# Shaping a minibinder for a HEAT repeat protein

The target is a HEAT repeat domain-containing protein from Flavobacteriales.

Target sequence: MSKHILGLTSKEDGVVSKALRTIHDKGTQASIRPLLEAFAARKDDALREEMLGMLSSMKLSAAEDIFLEALSDPKLAHVAGDILQCLWSCGFMCDGRLALVVEVACQGDFKQAMEGATLLEQVETVQDEKDLLEAQVIVGEAMGDASKKGIAPFLEGMKAHLAMLQDTLM

Starting binder: SAEELKEKIIEAFEEYAESGGSSFADMFFGYIAYLTDEGLSPIDALAEFLENLSEEELKQFLKWLERQLERARQ

Predicted starting complex, target first:
Amino acid sequence: MSKHILGLTSKEDGVVSKALRTIHDKGTQASIRPLLEAFAARKDDALREEMLGMLSSMKLSAAEDIFLEALSDPKLAHVAGDILQCLWSCGFMCDGRLALVVEVACQGDFKQAMEGATLLEQVETVQDEKDLLEAQVIVGEAMGDASKKGIAPFLEGMKAHLAMLQDTLM
Amino acid sequence: SAEELKEKIIEAFEEYAESGGSSFADMFFGYIAYLTDEGLSPIDALAEFLENLSEEELKQFLKWLERQLERARQ
């Protein structure tokens, strides 16, 4: 375990700040999950915001799968909306994983719906018809759920975009 | 406060609309107007939508809109 990874969870802000600078300068794909976990566990302060900023501008292609796997991790469920934000901010298309994105976006949480719809909108093509059909079913079920009325504009946006993607298959 | 957040969101929306926006944000605000009540202006439809949000949801929406503004300026 690298010293800078251990520093991410320090109670001393100076140690955390130094760890973030080291990850910025020398970080590898091994830094990504620990940084995400540190962000998820941290109080809402300037360093937490810096962690999110670093996660949202990852240049490493390995980050995509790490973030997608994190969406399925119950220990990170409370930051699922932030993970969706990271995915679209980094420009990841989530090919073959639209059903996962939509499932998280449609759970009823406002931020998850907002960030998930934003991510879905940047997807321009689809090659996996089964993934697309599954995503459409999930959105349709959420639209019929009265407890999810508060996210209805995002559900409408996702439905329309998935229909557009379906047309690209034809 | 919730009222301060709503005021900031309205200001950000007006700035966003002046910047030319994006196709997603334009579509989203169109869906707000559609779902709220036909015949309301975009500002009035947004204001009505915001009345249904908790303070935490208002904070989340404002941060998202500020992010959209930042992207539009690039």

Every structure and binding outcome here is a computed prediction, not a measurement.

## Step 1: Positions 27 and 35

We begin on the binder's second helix, swapping methionine 27 to phenylalanine and leucine 35 to isoleucine. Met27 only grazes the target's Glu121 and Gly157, while Leu35 rests against its Ala152, Pro153 and Glu156.

The modelled interaction is essentially unchanged, so the starting design remains the running best. Phe27 settles against target Glu156 and Gly157, but Ile35 finds no lasting contact. A gain at one position may cancel a loss at the other.

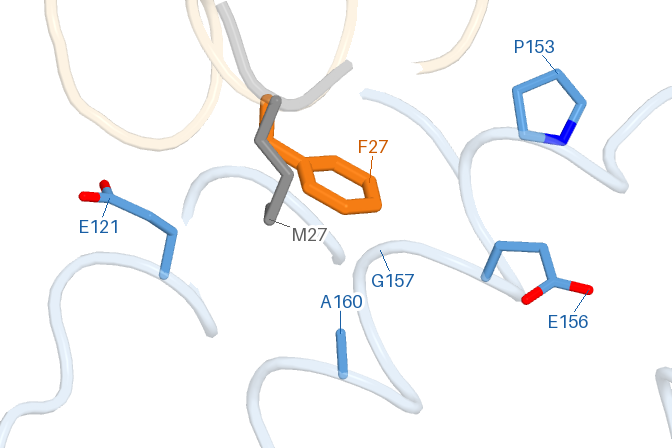
Methionine 27 to phenylalanine, with the old side chain in gray, the new one in orange, and target residues including Glu121, Glu156 and Gly157 in blue. The close-ups each come from a single predicted structure, whose polar contacts are dashed; only those that persist from model to model count as bonds in the text.

## Step 2: Position 61

Swapping phenylalanine 61 to tyrosine adds a hydroxyl to a ring on the binder's fourth helix that leans on target Phe110.

This is expected to reduce affinity sharply, and the swap is dropped. Tyr61 still meets Phe110 and also reaches target Met114, so the contacts alone don't explain the loss. One possibility is the cost of burying a polar hydroxyl among nonpolar side chains.

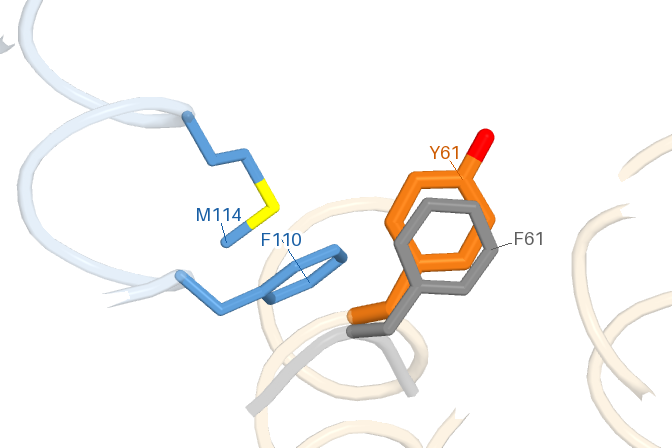
Phenylalanine 61 to tyrosine, beside target Phe110 and Met114.

## Step 3: Position 60

Next door, the binder changes glutamine 60 to arginine. The glutamine lies along target Lys111.

The modelled interaction gets much weaker, and Gln60 stays. The variant cannot be placed reliably on the target, which leaves its contacts unknown. Repulsion between the positive arginine and Lys111 is a plausible cause.

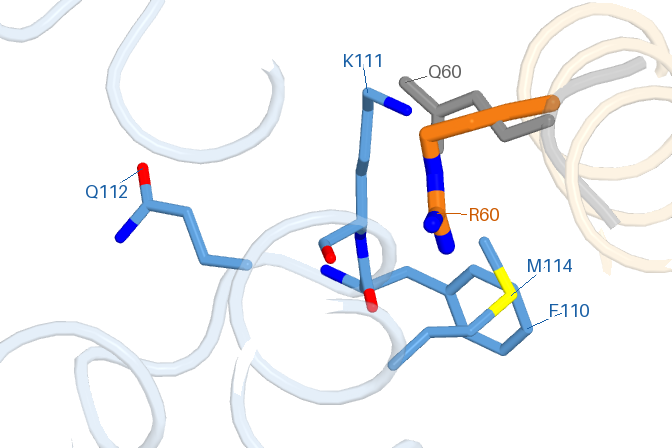
Glutamine 60 to arginine, overlaid on the earlier design's pose near target Phe110, Lys111 and Met114.

## Step 4: Positions 60 and 71

This step swaps glutamine 60 to methionine and arginine 71 to isoleucine. Both sit on the binder's fourth helix, where Gln60 meets target Lys111 and Arg71 meets target Trp88.

Predicted affinity holds about level, and neither swap is kept. Met60 touches target Phe110 as well as Lys111, and Ile71 maintains the Trp88 contact. Nonpolar side chains seem able to stand in here without adding much.

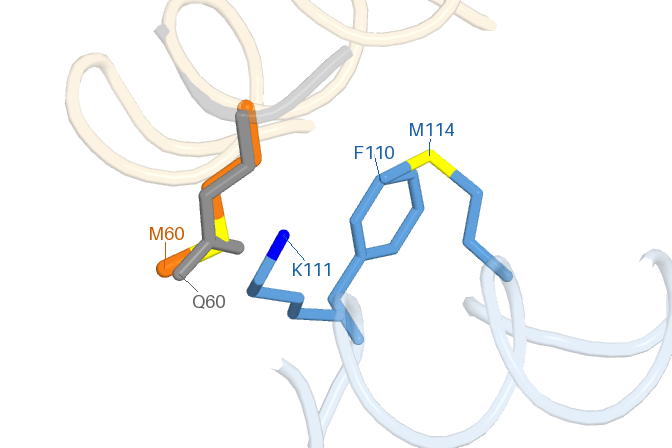
Glutamine 60 to methionine, with target Phe110, Lys111 and Met114.

## Step 5: Positions 31 and 53

The binder's swaps are tyrosine 31 to glutamine and leucine 53 to phenylalanine. Tyr31, on the second helix, covers target Pro153, Glu156 and Gly157, while Leu53 reaches target Phe110 from a loop.

A large drop in affinity is predicted, so both are discarded. Gln31 just brushes Glu156, and Phe53 stays on Phe110. The binder shifts, and its Phe24, Leu35 and Phe49 each lose a contact. Crowding by the new ring could be responsible, though the paired swaps leave that open.

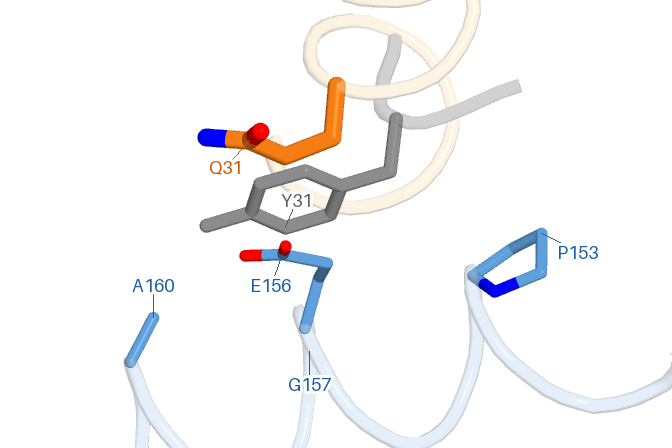
Tyrosine 31 to glutamine, facing target Pro153, Glu156 and Gly157.

## Step 6: Position 31

Now the binder changes only tyrosine 31 to asparagine, again replacing the ring that covers target Pro153, Glu156 and Gly157.

The modelled interaction stays about as strong, and the running best keeps its tyrosine. Asn31 retains only Glu156. Elsewhere, binder Arg67 gains a hydrogen bond to target Gln85 and a salt bridge to Glu115, which may compensate, although it also nears the target's positive Lys111. The ring appears dispensable, so its removal alone probably doesn't explain step 5.

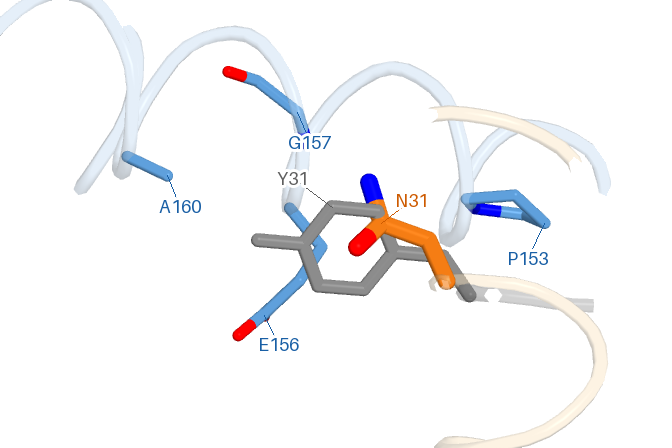
Tyrosine 31 to asparagine, facing target Pro153, Glu156 and Gly157.

## Step 7: Positions 60 and 61

Two binder neighbours change together: glutamine 60 to glutamate and phenylalanine 61 to threonine. The originals contact target Lys111 and Phe110, respectively.

The pair is expected to reduce affinity and is set aside. Glu60 forms a salt bridge with Lys111, but the small Thr61 hardly reaches target Phe110 and Met114. The new charge pair likely cannot repay the lost aromatic packing.

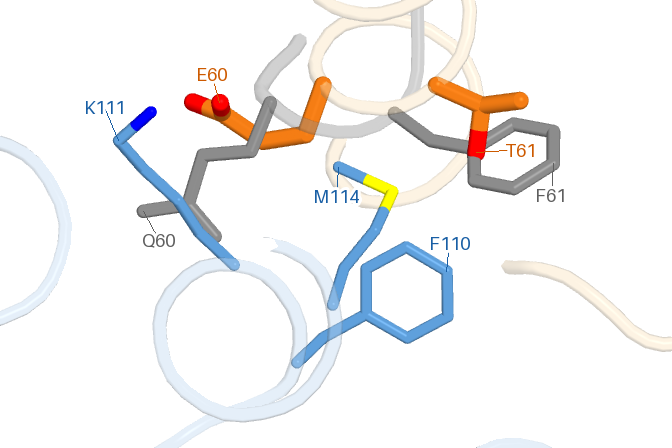
Glutamine 60 to glutamate and phenylalanine 61 to threonine, near target Phe110, Lys111 and Met114.

## Step 8: Positions 24 and 53

Here we swap phenylalanine 24 to proline and leucine 53 to glutamate. Phe24, on the binder's second helix, nestles against target Ala117, Thr118 and Glu121, and Leu53 adjoins target Phe110.

Predicted binding falls steeply, and the running best stands. No trustworthy bound arrangement emerges, so chemistry is the only guide. Proline can disrupt a helix, and glutamate puts a charge where a nonpolar contact was. Either could do the damage.

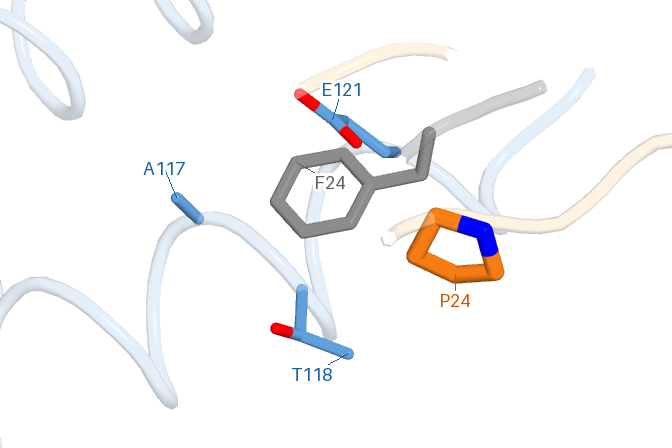
Phenylalanine 24 to proline, with target Ala117, Thr118 and Glu121.

## Step 9: Positions 27 and 68

This step changes the binder's methionine 27 to lysine and glutamine 68 to leucine. Both originals make only glancing contact, Met27 with target Glu121 and Gly157, and Gln68 with target Trp88 and Thr118.

The modelled interaction gets stronger, and both swaps enter the running best. Lys27 forms a salt bridge with Glu121, while Leu68 only skims Trp88. Pairing opposite charges is an appealing explanation, but leucine also favors helices, and neither swap is tested alone.

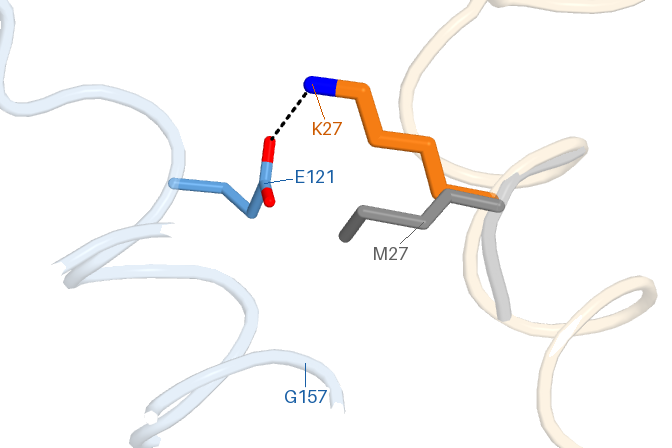
Methionine 27 to lysine, beside target Glu121 and Gly157.

## Step 10: Position 49

On the binder's third helix, we swap phenylalanine 49 to alanine. Its ring spans target Phe110 and Pro153.

The swap is expected to reduce affinity greatly and is not kept. Ala49 has no stable hold on the target, binder Tyr31 and Ile32 lose Pro153, and binder Leu35 loses target Ala152. The large ring probably both fills space and supports the surrounding packing.

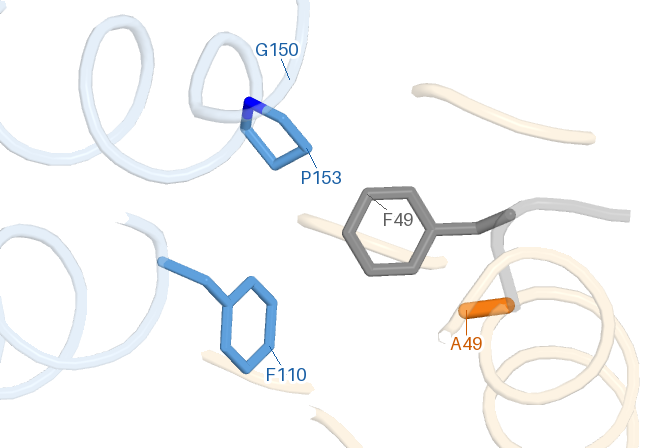
Phenylalanine 49 to alanine, with target Phe110, Gly150 and Pro153.

## Step 11: Position 71

Changing arginine 71 to alanine shortens a binder side chain that lies against target Trp88.

Little happens to predicted affinity, and Arg71 remains. Ala71 makes no persistent contact with the target, which suggests that the arginine's contact with Trp88 is worth little overall.

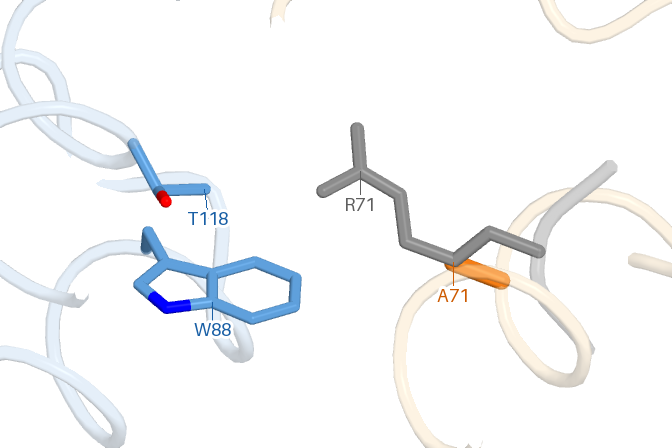
Arginine 71 to alanine, near target Trp88 and Thr118.

## Step 12: Position 28

Back on the binder's second helix, the swap is phenylalanine 28 to valine. The ring presses against target Pro153 and Phe154.

This is expected to enhance affinity, and Val28 joins the running best. The valine keeps only the Phe154 contact, but binder Phe61 now reaches Phe154 too. A smaller side chain may let the neighbouring surfaces fit together more closely.

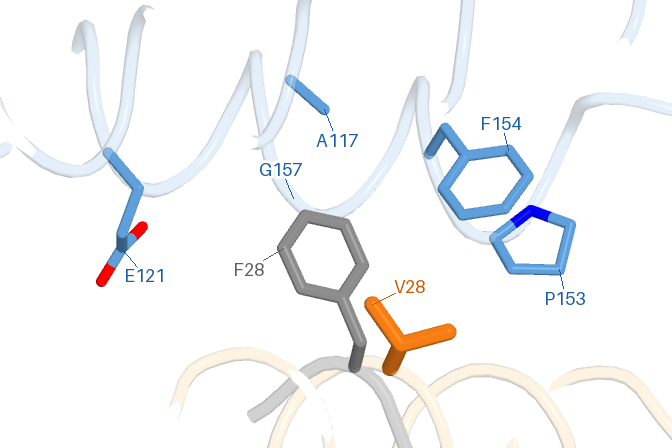
Phenylalanine 28 to valine, among target residues including Pro153 and Phe154.

## Step 13: Positions 32 and 71

Next come isoleucine 32 to threonine and arginine 71 to lysine. Binder Ile32 sits against target Pro153, and binder Arg71 against target Trp88.

The modelled interaction gets far weaker, so the pair is rejected. Lys71 keeps Trp88 and hydrogen-bonds to the backbone of target Ser89. Thr32, however, scarcely meets Pro153, while binder Val28 and Tyr31 lose target Phe154 and Pro153, respectively. A smaller, polar residue at 32 may loosen this nonpolar cluster, though the step doesn't isolate it.

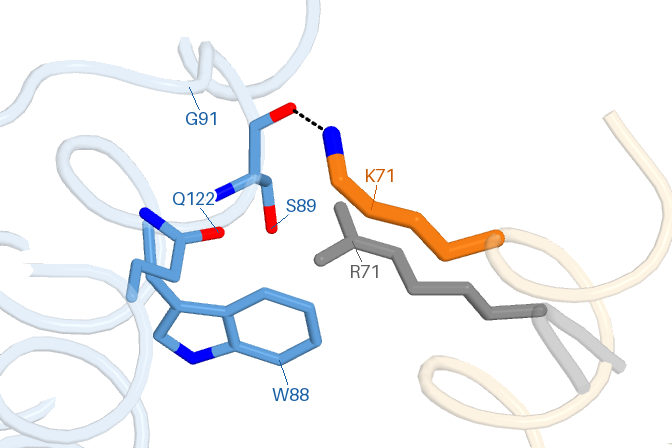
Arginine 71 to lysine, with target Trp88, Ser89 and Gln122.

## Step 14: Position 24

The binder swaps phenylalanine 24 to lysine, replacing the ring that lies over target Ala117, Thr118 and Glu121.

Predicted affinity declines, and Phe24 is retained. Lys24 leaves those partners for target Gln122 and forms no salt bridge with Glu121. This spot seems to prefer a broad nonpolar surface, despite the negative charge nearby.

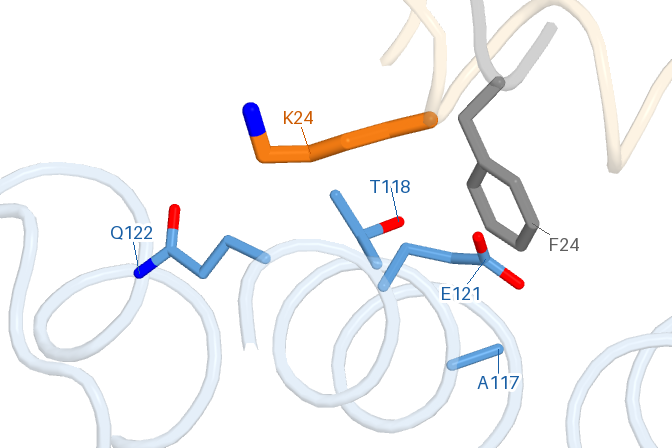
Phenylalanine 24 to lysine, near target Ala117, Thr118, Glu121 and Gln122.

## Step 15: Positions 63 and 71

On the binder's fourth helix, we change lysine 63 to arginine and arginine 71 to tyrosine. Lys63 has a salt bridge with target Glu49, and Arg71 rests on target Trp88.

The modelled interaction gets weaker, and neither swap carries forward. Tyr71 contacts target Trp88 and Ser89, but Arg63 has no regular partner, and binder Arg67 trades its salt bridge with target Glu115 for contact with Trp88. The lost charge pairs may outweigh the added packing.

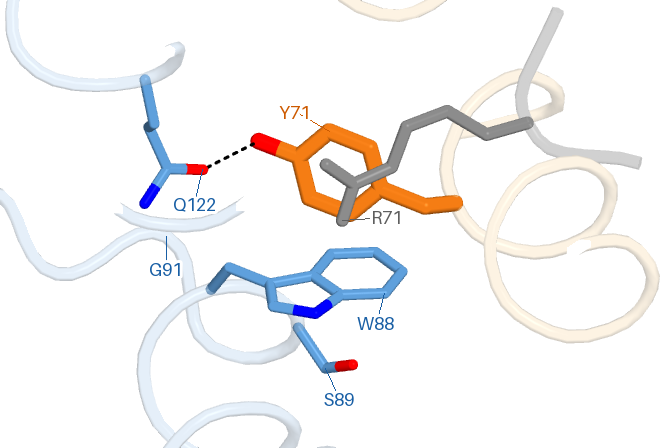
Arginine 71 to tyrosine, with target Trp88, Ser89 and Gln122.

## Step 16: Positions 24 and 49

This step swaps phenylalanine 24 to methionine and phenylalanine 49 to methionine. The first binder ring meets target Ala117, Thr118 and Glu121, and the second meets target Phe110 and Pro153.

Together they are expected to reduce affinity substantially, so both rings stay. Met24 holds only Glu121, and Met49 makes faint contact with Pro153. Being nonpolar is apparently not enough, and ring shape probably matters at one or both sites.

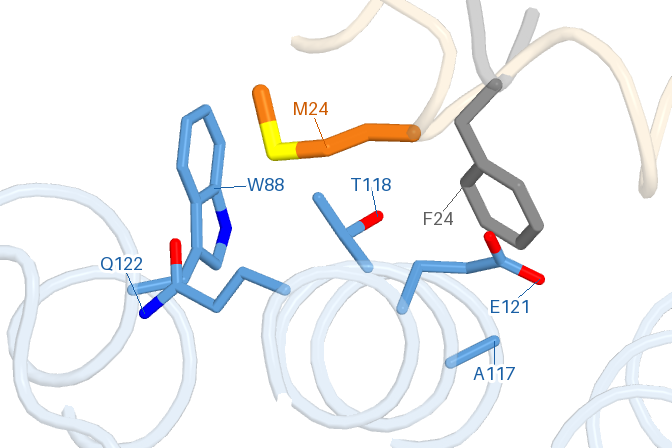
Phenylalanine 24 to methionine, among target residues including Ala117, Thr118 and Glu121.

## Step 17: Positions 66 and 71

The swaps are glutamate 66 to lysine and arginine 71 to lysine, both on the binder's fourth helix. Glu66 has no consistent target contact, while Arg71 lies against target Trp88.

The modelled interaction gets stronger, and both are kept. Lys66 also lacks a target partner, and Lys71 only grazes target Trp88, Ser89 and Gln122, so the contacts don't explain the gain. A longer-range charge effect is possible. Lys71's presence here also points toward Thr32 as the problem in step 13.

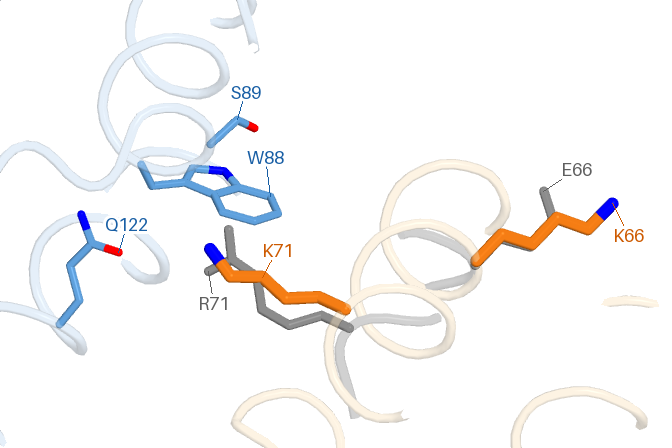
Arginine 71 to lysine and glutamate 66 to lysine, with target Trp88, Ser89 and Gln122.

## What this target wants from a binder

The best design comes from step 17 and carries Lys27, Val28, Lys66, Leu68 and Lys71. It is predicted to bind far more strongly than the start, with a confidently modelled interface.

Final binder: SAEELKEKIIEAFEEYAESGGSSFADKVFGYIAYLTDEGLSPIDALAEFLENLSEEELKQFLKWLKRLLEKARQ

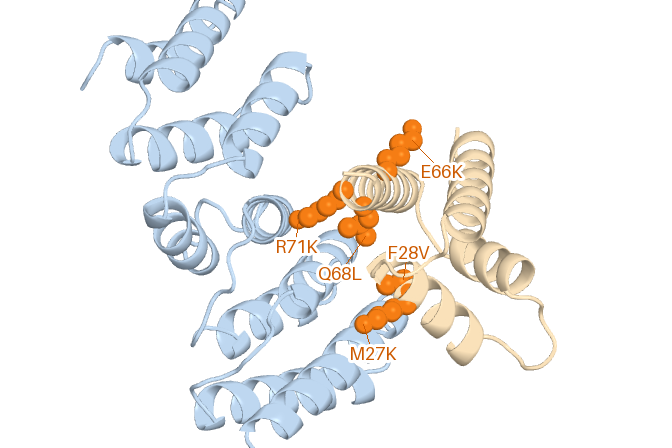
The final complex, with the target in pale blue, the binder in pale orange and the side chains that differ from the start as orange spheres.

The predictions favor a nonpolar core built on the binder's phenylalanines: Phe24 over target Ala117, Thr118 and Glu121, Phe49 across target Phe110 and Pro153, and Phe61 against target Phe110 and Phe154. Nearby, they prefer compact valine to phenylalanine at binder position 28, and probably a nonpolar residue at 32. Binder Trp64 contacts target Met114 and hydrogen-bonds to Thr118, but its importance is untested.

Around that core, the favored design pairs opposite charges: binder Lys27 with target Glu121, Lys63 with Glu49, and Arg67 with Glu115. Binder positions 31 and 71 look more forgiving, accepting asparagine and alanine, respectively.

The predictions argue against alanine at binder position 49, lysine at 24, tyrosine at 61, and arginine at 60 beside target Lys111. Every variant that replaces Phe24, Phe49 or Phe61 is expected to bind more weakly, although several carry a second swap, so those rings are the first features to preserve.